# A nanobody against citrate lyase ACP from Peptoniphilus grossensis

Target: MTIKDVKKGDIHIQIESENENTTVELTSPSKLQFGEQIENLIKETVKKCTDKNYNIIAIDNGAYDYIIKSRVEYAVFEHEGISDIDWRSLL

Starting nanobody, numbered sequentially: QVQLQESGGGLVQAGGSLRLSCAASGQTSRILAMGWFRQAPGKEREFVALILLISGITYYADSVQGRFTISRDNAETTVYLQMNSLKPEDTAVYYCAALRISRSAPGGLIAYWGQGTQVTVSS

A model of the two together, with the target as the first chain:
Amino acid sequence: MTIKDVKKGDIHIQIESENENTTVELTSPSKLQFGEQIENLIKETVKKCTDKNYNIIAIDNGAYDYIIKSRVEYAVFEHEGISDIDWRSLL
Amino acid sequence: QVQLQESGGGLVQAGGSLRLSCAASGQTSRILAMGWFRQAPGKEREFVALILLISGITYYADSVQGRFTISRDNAETTVYLQMNSLKPEDTAVYYCAALRISRSAPGGLIAYWGQGTQVTVSS
């Protein structure tokens, strides 16, 4: 997947695996100017969602901060399989 | 670690409305989602609605889609379930749930449950 595959104003967030520390592999047209800020926002959002850490691939096409936070949250939700939970096993 | 207090249940006629509230307290950091589940007599507990706390994205069971609306107040870590066009088959104990991801939990998730609030819909 490349930047052209991501809608303008959006970001693709993919959780590759779990790790000891969250890592972010960022592709962005704004990487030189805003890359560190984007990576830090992704990491901070993961901390707000979970005590787990992930290896994350992020492909940005000009996403605003609120979009980045939403896509990270959704990626965590989907990675943890919450919609597929057998509620009896959680009790 | 997390305490959930439901309120708003009661008896209502079919076609009526109720609004449930659930306030979370205790260690409320890193709660990913909150939601509502229900259990009718003789049935297993089933999913009703869920909201992601950062984005506000919502999910609903097919049986309540279009009739129920989940919402949140992140300042108080409170969620609401607006239940409209109620049917007798909506009769159940409604439980609030909070979901936290934890690397120490089997399966990676911990669910916290409220005590439940009874909703009874008369025909």

All structures and binding outcomes here come from computation rather than experiment.

## The CDRs around target E73 and F77

The first mutant combined I54F in CDR2 with G108N in CDR3, and predicted affinity decreased sharply from the starting design. I54 had packed against target E73 and hydrogen-bonded to it through the backbone, while G108 only grazed the target. The mutant had no reliable pose, so neither replacement could be singled out.

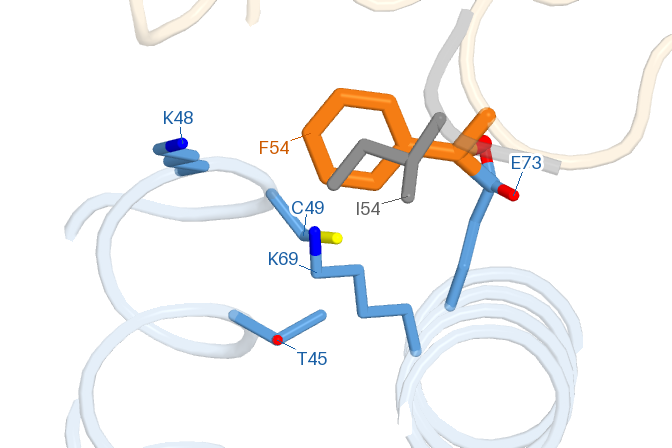
I54F near target K48, K69 and E73, with the old side chain gray, the new one orange and target residues blue. In every panel, a dashed line is a polar contact in that particular model; only those that persist from model to model count as bonds in the text.

L50F in CDR2 with S102R in CDR3 was predicted to be highly advantageous. F50 kept leucine's contact with target F77 and also reached W87. Where serine had barely met the target, R102 formed a salt bridge to its D51, as did binder R30 and R100. Aromatic packing and charge pairing may both have helped. This mutant became the parent, the best design so far and the base for further replacements.

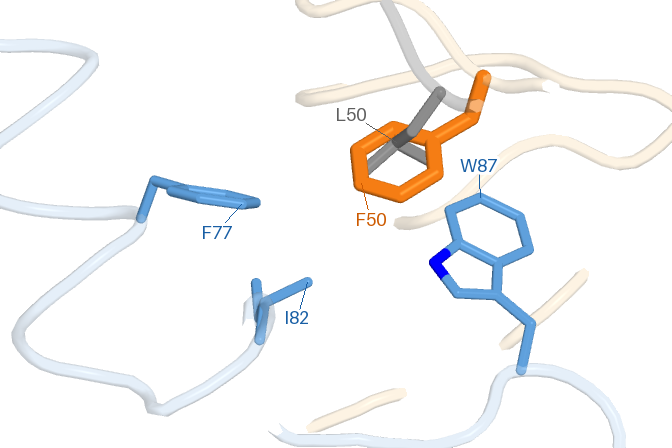
L50F beside target F77, I82 and W87.

Predicted affinity increased with L32P in CDR1, the reversal F50L and L109M in CDR3. P32 retained leucine's contacts with target C49 and F77 but lost E73, and L50 traded target F77 and W87 for I82. Flexible M109 reached beyond target I82 to F77 and I85, while binder A33 also gained F77. The hydrophobic patch seemed to suit this repacking, and all three replacements entered the parent.

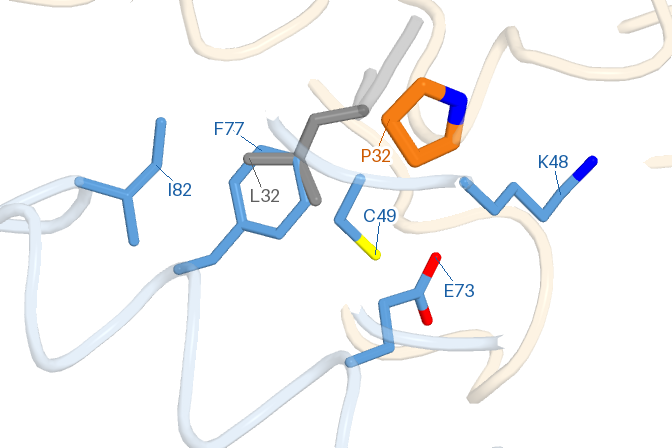
L32P beside target K48, C49 and F77.

Together, R30L and P32Q in CDR1 and S55T in CDR2 were predicted to be severely damaging. R30 had hydrogen-bonded to the target backbone at K47, P32 had rested on target C49 and F77, and S55 had hydrogen-bonded to target E73. No dependable pose emerged. Polar glutamine may have suited the nonpolar site poorly, though it was never tested alone.

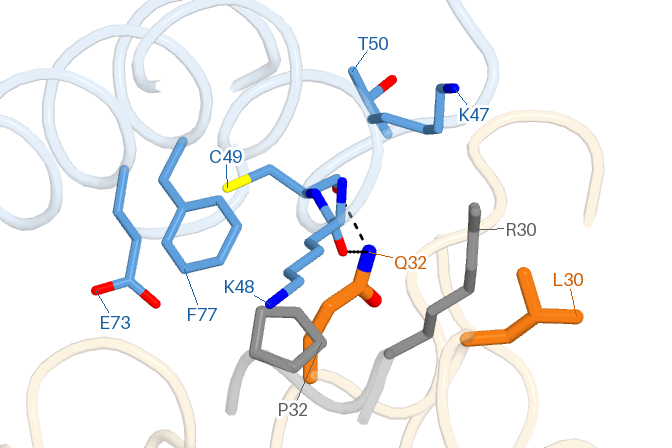
P32Q and R30L near target K47, C49 and F77.

The CDR2 pair L52R and I54N greatly decreased predicted affinity. L52 had lain against target E73, Y74 and F77, and I54 against target K48, K69 and E73. The model could not place the mutant with confidence. Despite their charges, these target side chains offer carbon-rich flanks, which may favor aliphatic partners.

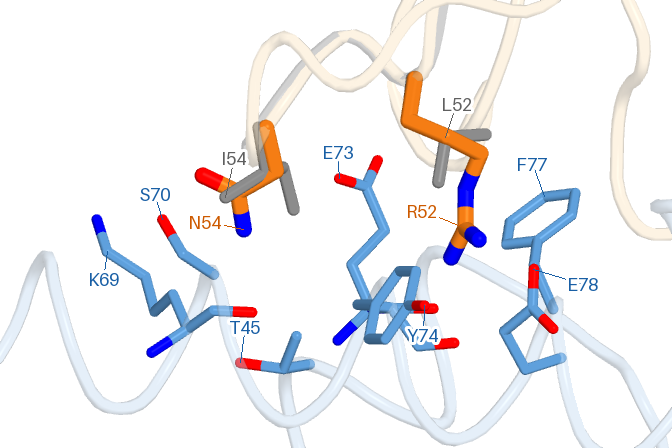
I54N and L52R, overlaid on the parent's pose, near target K69, E73, Y74 and F77.

## CDR3 and the target's D51 loop

L99V with R102K, both in CDR3, was predicted to be advantageous. The smaller V99 gave up target W87 but kept L90, which binder A111 now touched too. R102 had only brushed target D51 in the parent, whereas K102 formed a salt bridge with it. Either change could explain the gain, and this mutant became the parent.

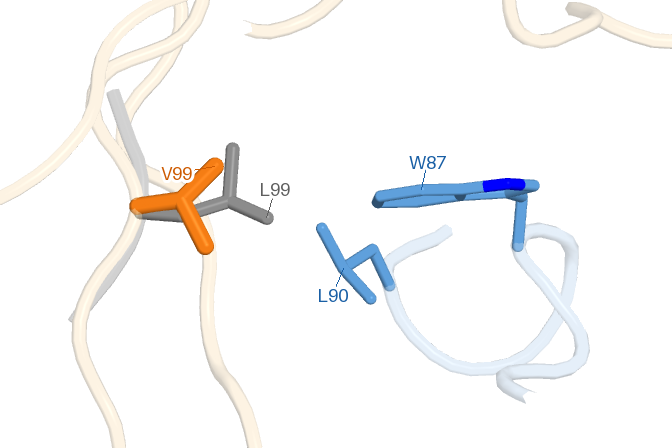
L99V beside target W87 and L90.

A steep decrease in predicted affinity followed S29D and P32L in CDR1 with K102S. D29 lost serine's backbone hydrogen bond to target K48, and S102 lost the salt bridge to target D51. L32 exchanged target K48 for I82, while binder I31 lost its backbone bond to K48 and A33 left target F77. CDR1 appeared to have loosened.

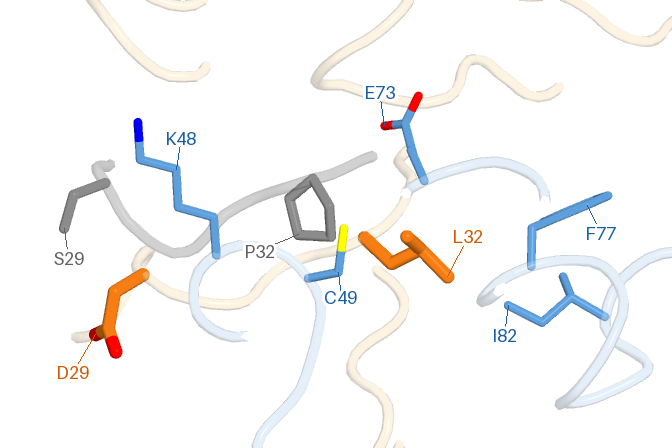
P32L and S29D near target K48, C49 and F77.

Y59I in CDR2 with K102H was predicted to be strongly damaging. I59 still packed on target I82 but, lacking tyrosine's hydroxyl, lost the hydrogen bond to target E78. Histidine, usually uncharged, touched target D51 without a salt bridge. Either polar loss might have mattered.

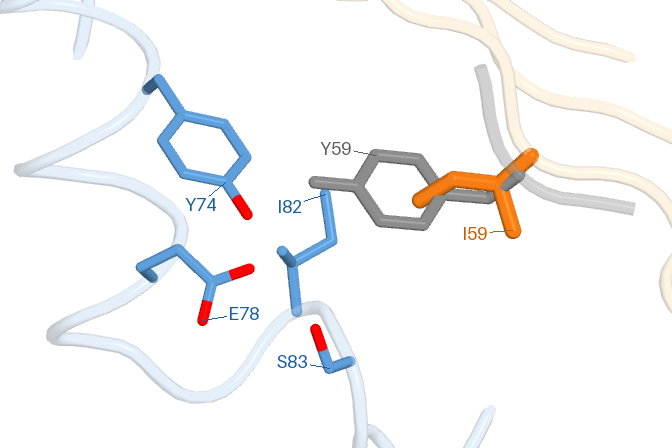
Y59I beside target E78 and I82.

Predicted affinity also decreased greatly with Y59L and the CDR3 replacements R100N and K102N. R100 had hydrogen-bonded to the target backbone at K47 and T50, which the shorter asparagine might not reach. The hydroxyl facing target E78 and the charge facing D51 were removed too, and the pose became uncertain.

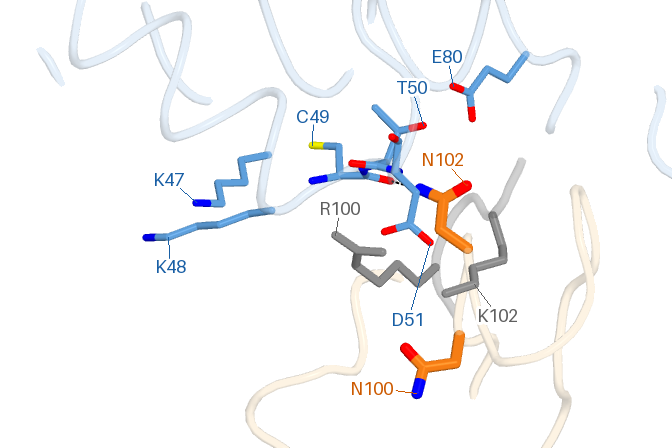
R100N and K102N near target K47, T50 and D51.

The CDR3 mutant carrying V99I and I101W was predicted to be very damaging. V99 had touched target L90, while I101 had nestled among target T50, V76, F77 and E80, with a backbone hydrogen bond to C49. Tryptophan may have been too bulky there, but no trustworthy pose was available to show it.

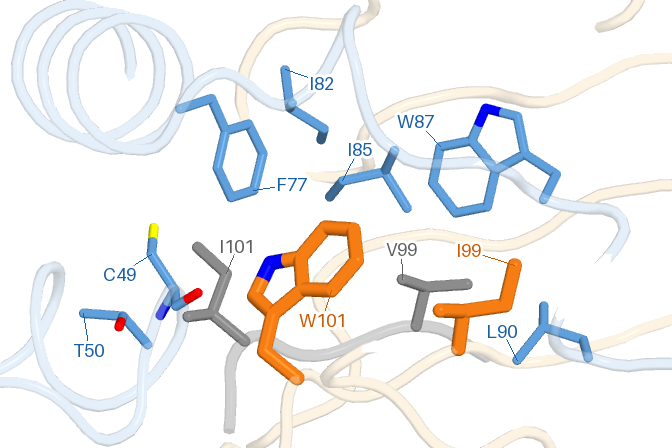
I101W and V99I near target C49, F77 and L90.

## CDR1 and the target's K48 region

With P32L and the CDR3 replacement A111W, predicted affinity decreased markedly. W111 added target W87 to alanine's contact with L90, although binder L50 lost W87. L32 held target C49 and F77 but not K48, and binder I31 and A33 again lost their contacts.

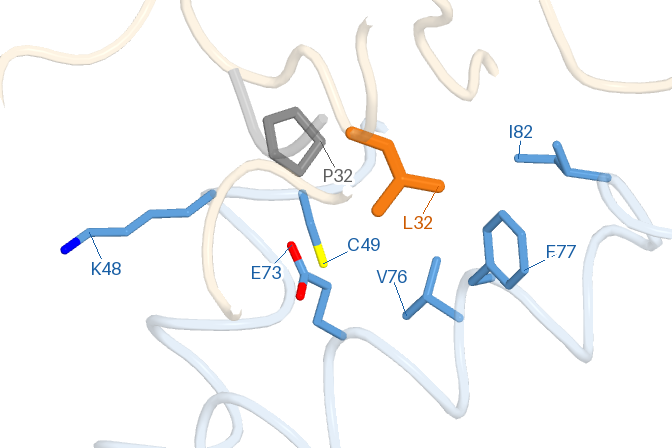
P32L beside target K48, C49 and F77.

Pairing P32L with K102T was predicted to be heavily damaging. T102 made a hydrogen bond to target D51 in place of the salt bridge, and the pose shifted. L32 again left target K48, and the contacts of binder I31 and A33 disappeared. This recurring pattern suggested that rigid proline held CDR1 in shape, although P32L always came with other replacements.

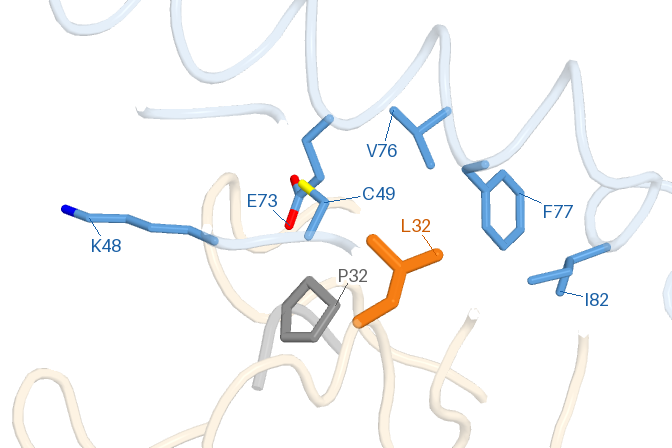
P32L near target K48, V76 and F77.

## The target's helices and their flanking loops

L52F in CDR2 with I101L in CDR3 decreased predicted affinity by a wide margin. Both original residues had packed on target F77, and both replacements were still hydrophobic, yet no credible pose remained. Shape therefore seemed to matter at one or both positions.

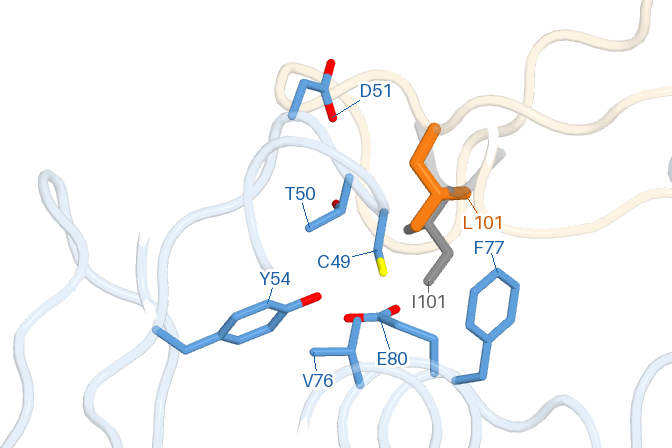
I101L, overlaid on the parent's pose, near target T50, V76, F77 and E80.

I54K with G107S in CDR3 was predicted to be severely damaging, and the pose was unresolved. G107 had only skimmed target S89. I54 had packed between target K48 and K69, so a lysine might have been repelled despite the nearby E73.

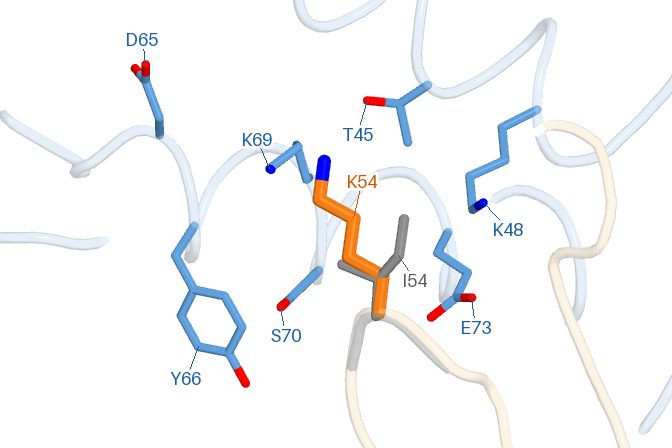
I54K, overlaid on the parent's pose, among target K48, K69 and E73.

The mutant with R30D in CDR1 and K102S was predicted to be tolerated, scoring about level with the parent, which was retained. Binder position 30 barely met target K48 before or after. S102 lost the salt bridge to target D51, while binder R100 and I101 gained hydrogen bonds to target K48 and T50, respectively, perhaps compensating. The bridge was thus dispensable here, so its loss may not explain the earlier decreases.

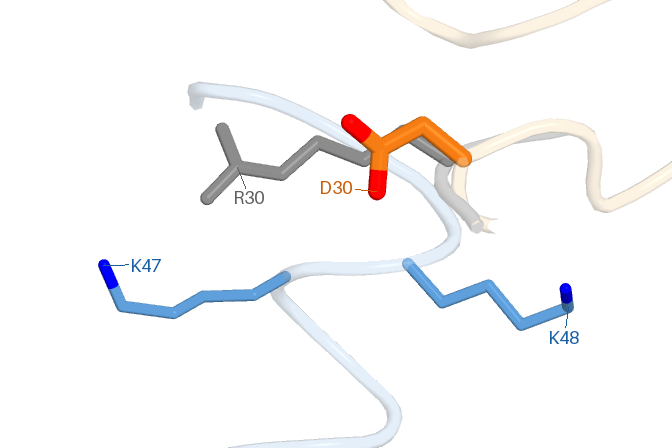
R30D beside target K47 and K48.

Predicted affinity decreased drastically for the CDR2 replacements L52Y and Y59I, which left no reliable pose. Tyrosine put a rigid ring where leucine had fitted against target E73, Y74 and F77, and isoleucine could not hydrogen-bond to target E78. Either could have been responsible.

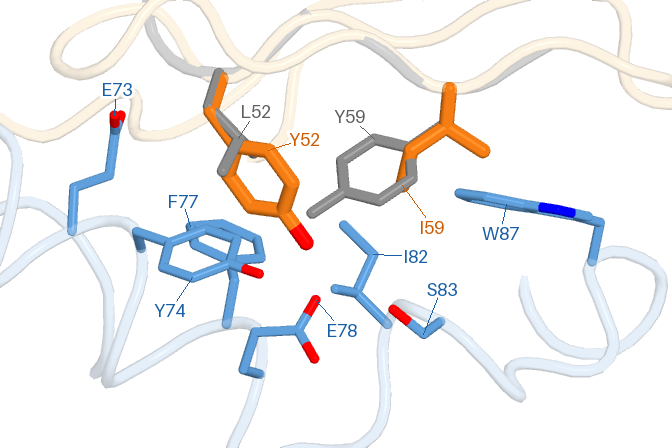
L52Y and Y59I, overlaid on the parent's pose, near target Y74, F77 and E78.

I54R with V99A was predicted to be highly damaging, with the binder's placement uncertain. Alanine shortened the side chain facing target L90, and arginine brought positive charge toward target K48 and K69. Since aromatic and neutral polar replacements of I54 had also accompanied large decreases, a compact aliphatic fit seemed a broader explanation than charge.

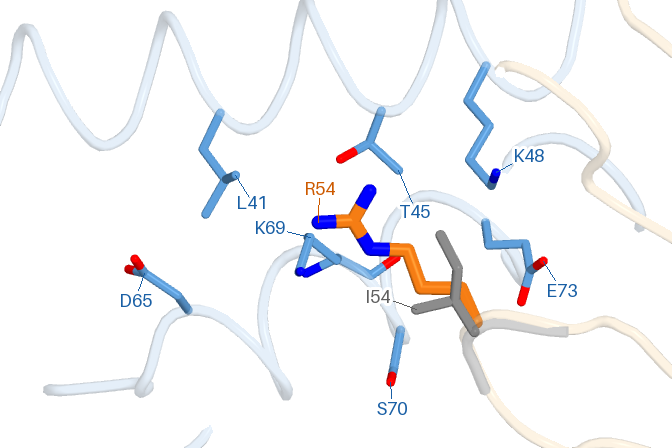
I54R, overlaid on the parent's pose, among target K48, K69 and E73.

L50T in CDR2 with R103S in CDR3 brought a large decrease in predicted affinity. T50 preserved the binder's contact with target W87. R103 had packed along target D51 and K52 and hydrogen-bonded with D51, whereas S103 made no lasting contact. Losing arginine's reach was the likelier cause, though it was not isolated.

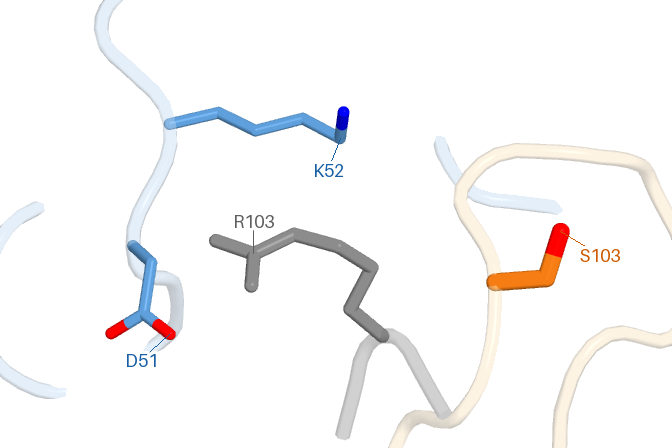
R103S beside target D51 and K52.

## What the target wants from a binder

The best design was the mutant that introduced L99V and R102K. It differed from the start by L32P, L99V, S102K and L109M, with much higher predicted affinity and a confidently modelled interface.

Final nanobody: QVQLQESGGGLVQAGGSLRLSCAASGQTSRIPAMGWFRQAPGKEREFVALILLISGITYYADSVQGRFTISRDNAETTVYLQMNSLKPEDTAVYYCAAVRIKRSAPGGMIAYWGQGTQVTVSS

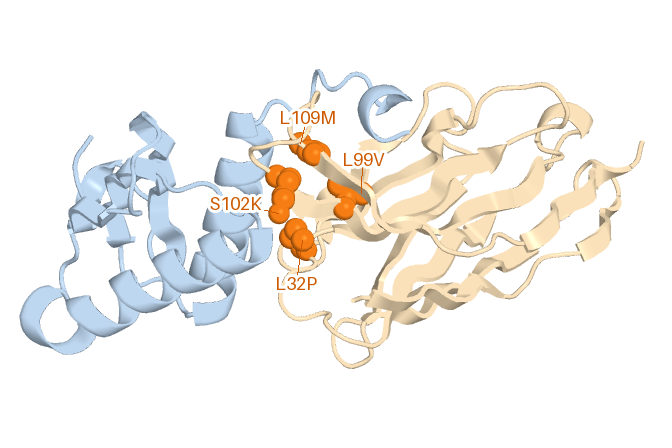
The final complex, with the target pale blue, the binder pale orange and side chains that differ from the start as orange spheres.

The predictions favored closely fitted nonpolar side chains around target F77: binder P32, A33, L52, I101 and M109. They favored aliphatic I54 between target K48 and K69, and a hydrophobic surface over target W87, L90 and L91, supplied by binder L50, V99, A111 and framework aromatics.

Around this core, the favored polar partners were binder S55 for target E73, Y59 for target E78, and the long R100 and R103 for the target stretch from K47 to K52. Binder K102 paired with target D51, but it and R30 could be replaced together at little predicted cost.

The predictions argued against aromatic or polar replacements at binder 52 and 54, reshaping I101, and giving up P32, the Y59 hydroxyl or R103. Because every mutant carried multiple replacements, these preferences for individual positions remain inferences.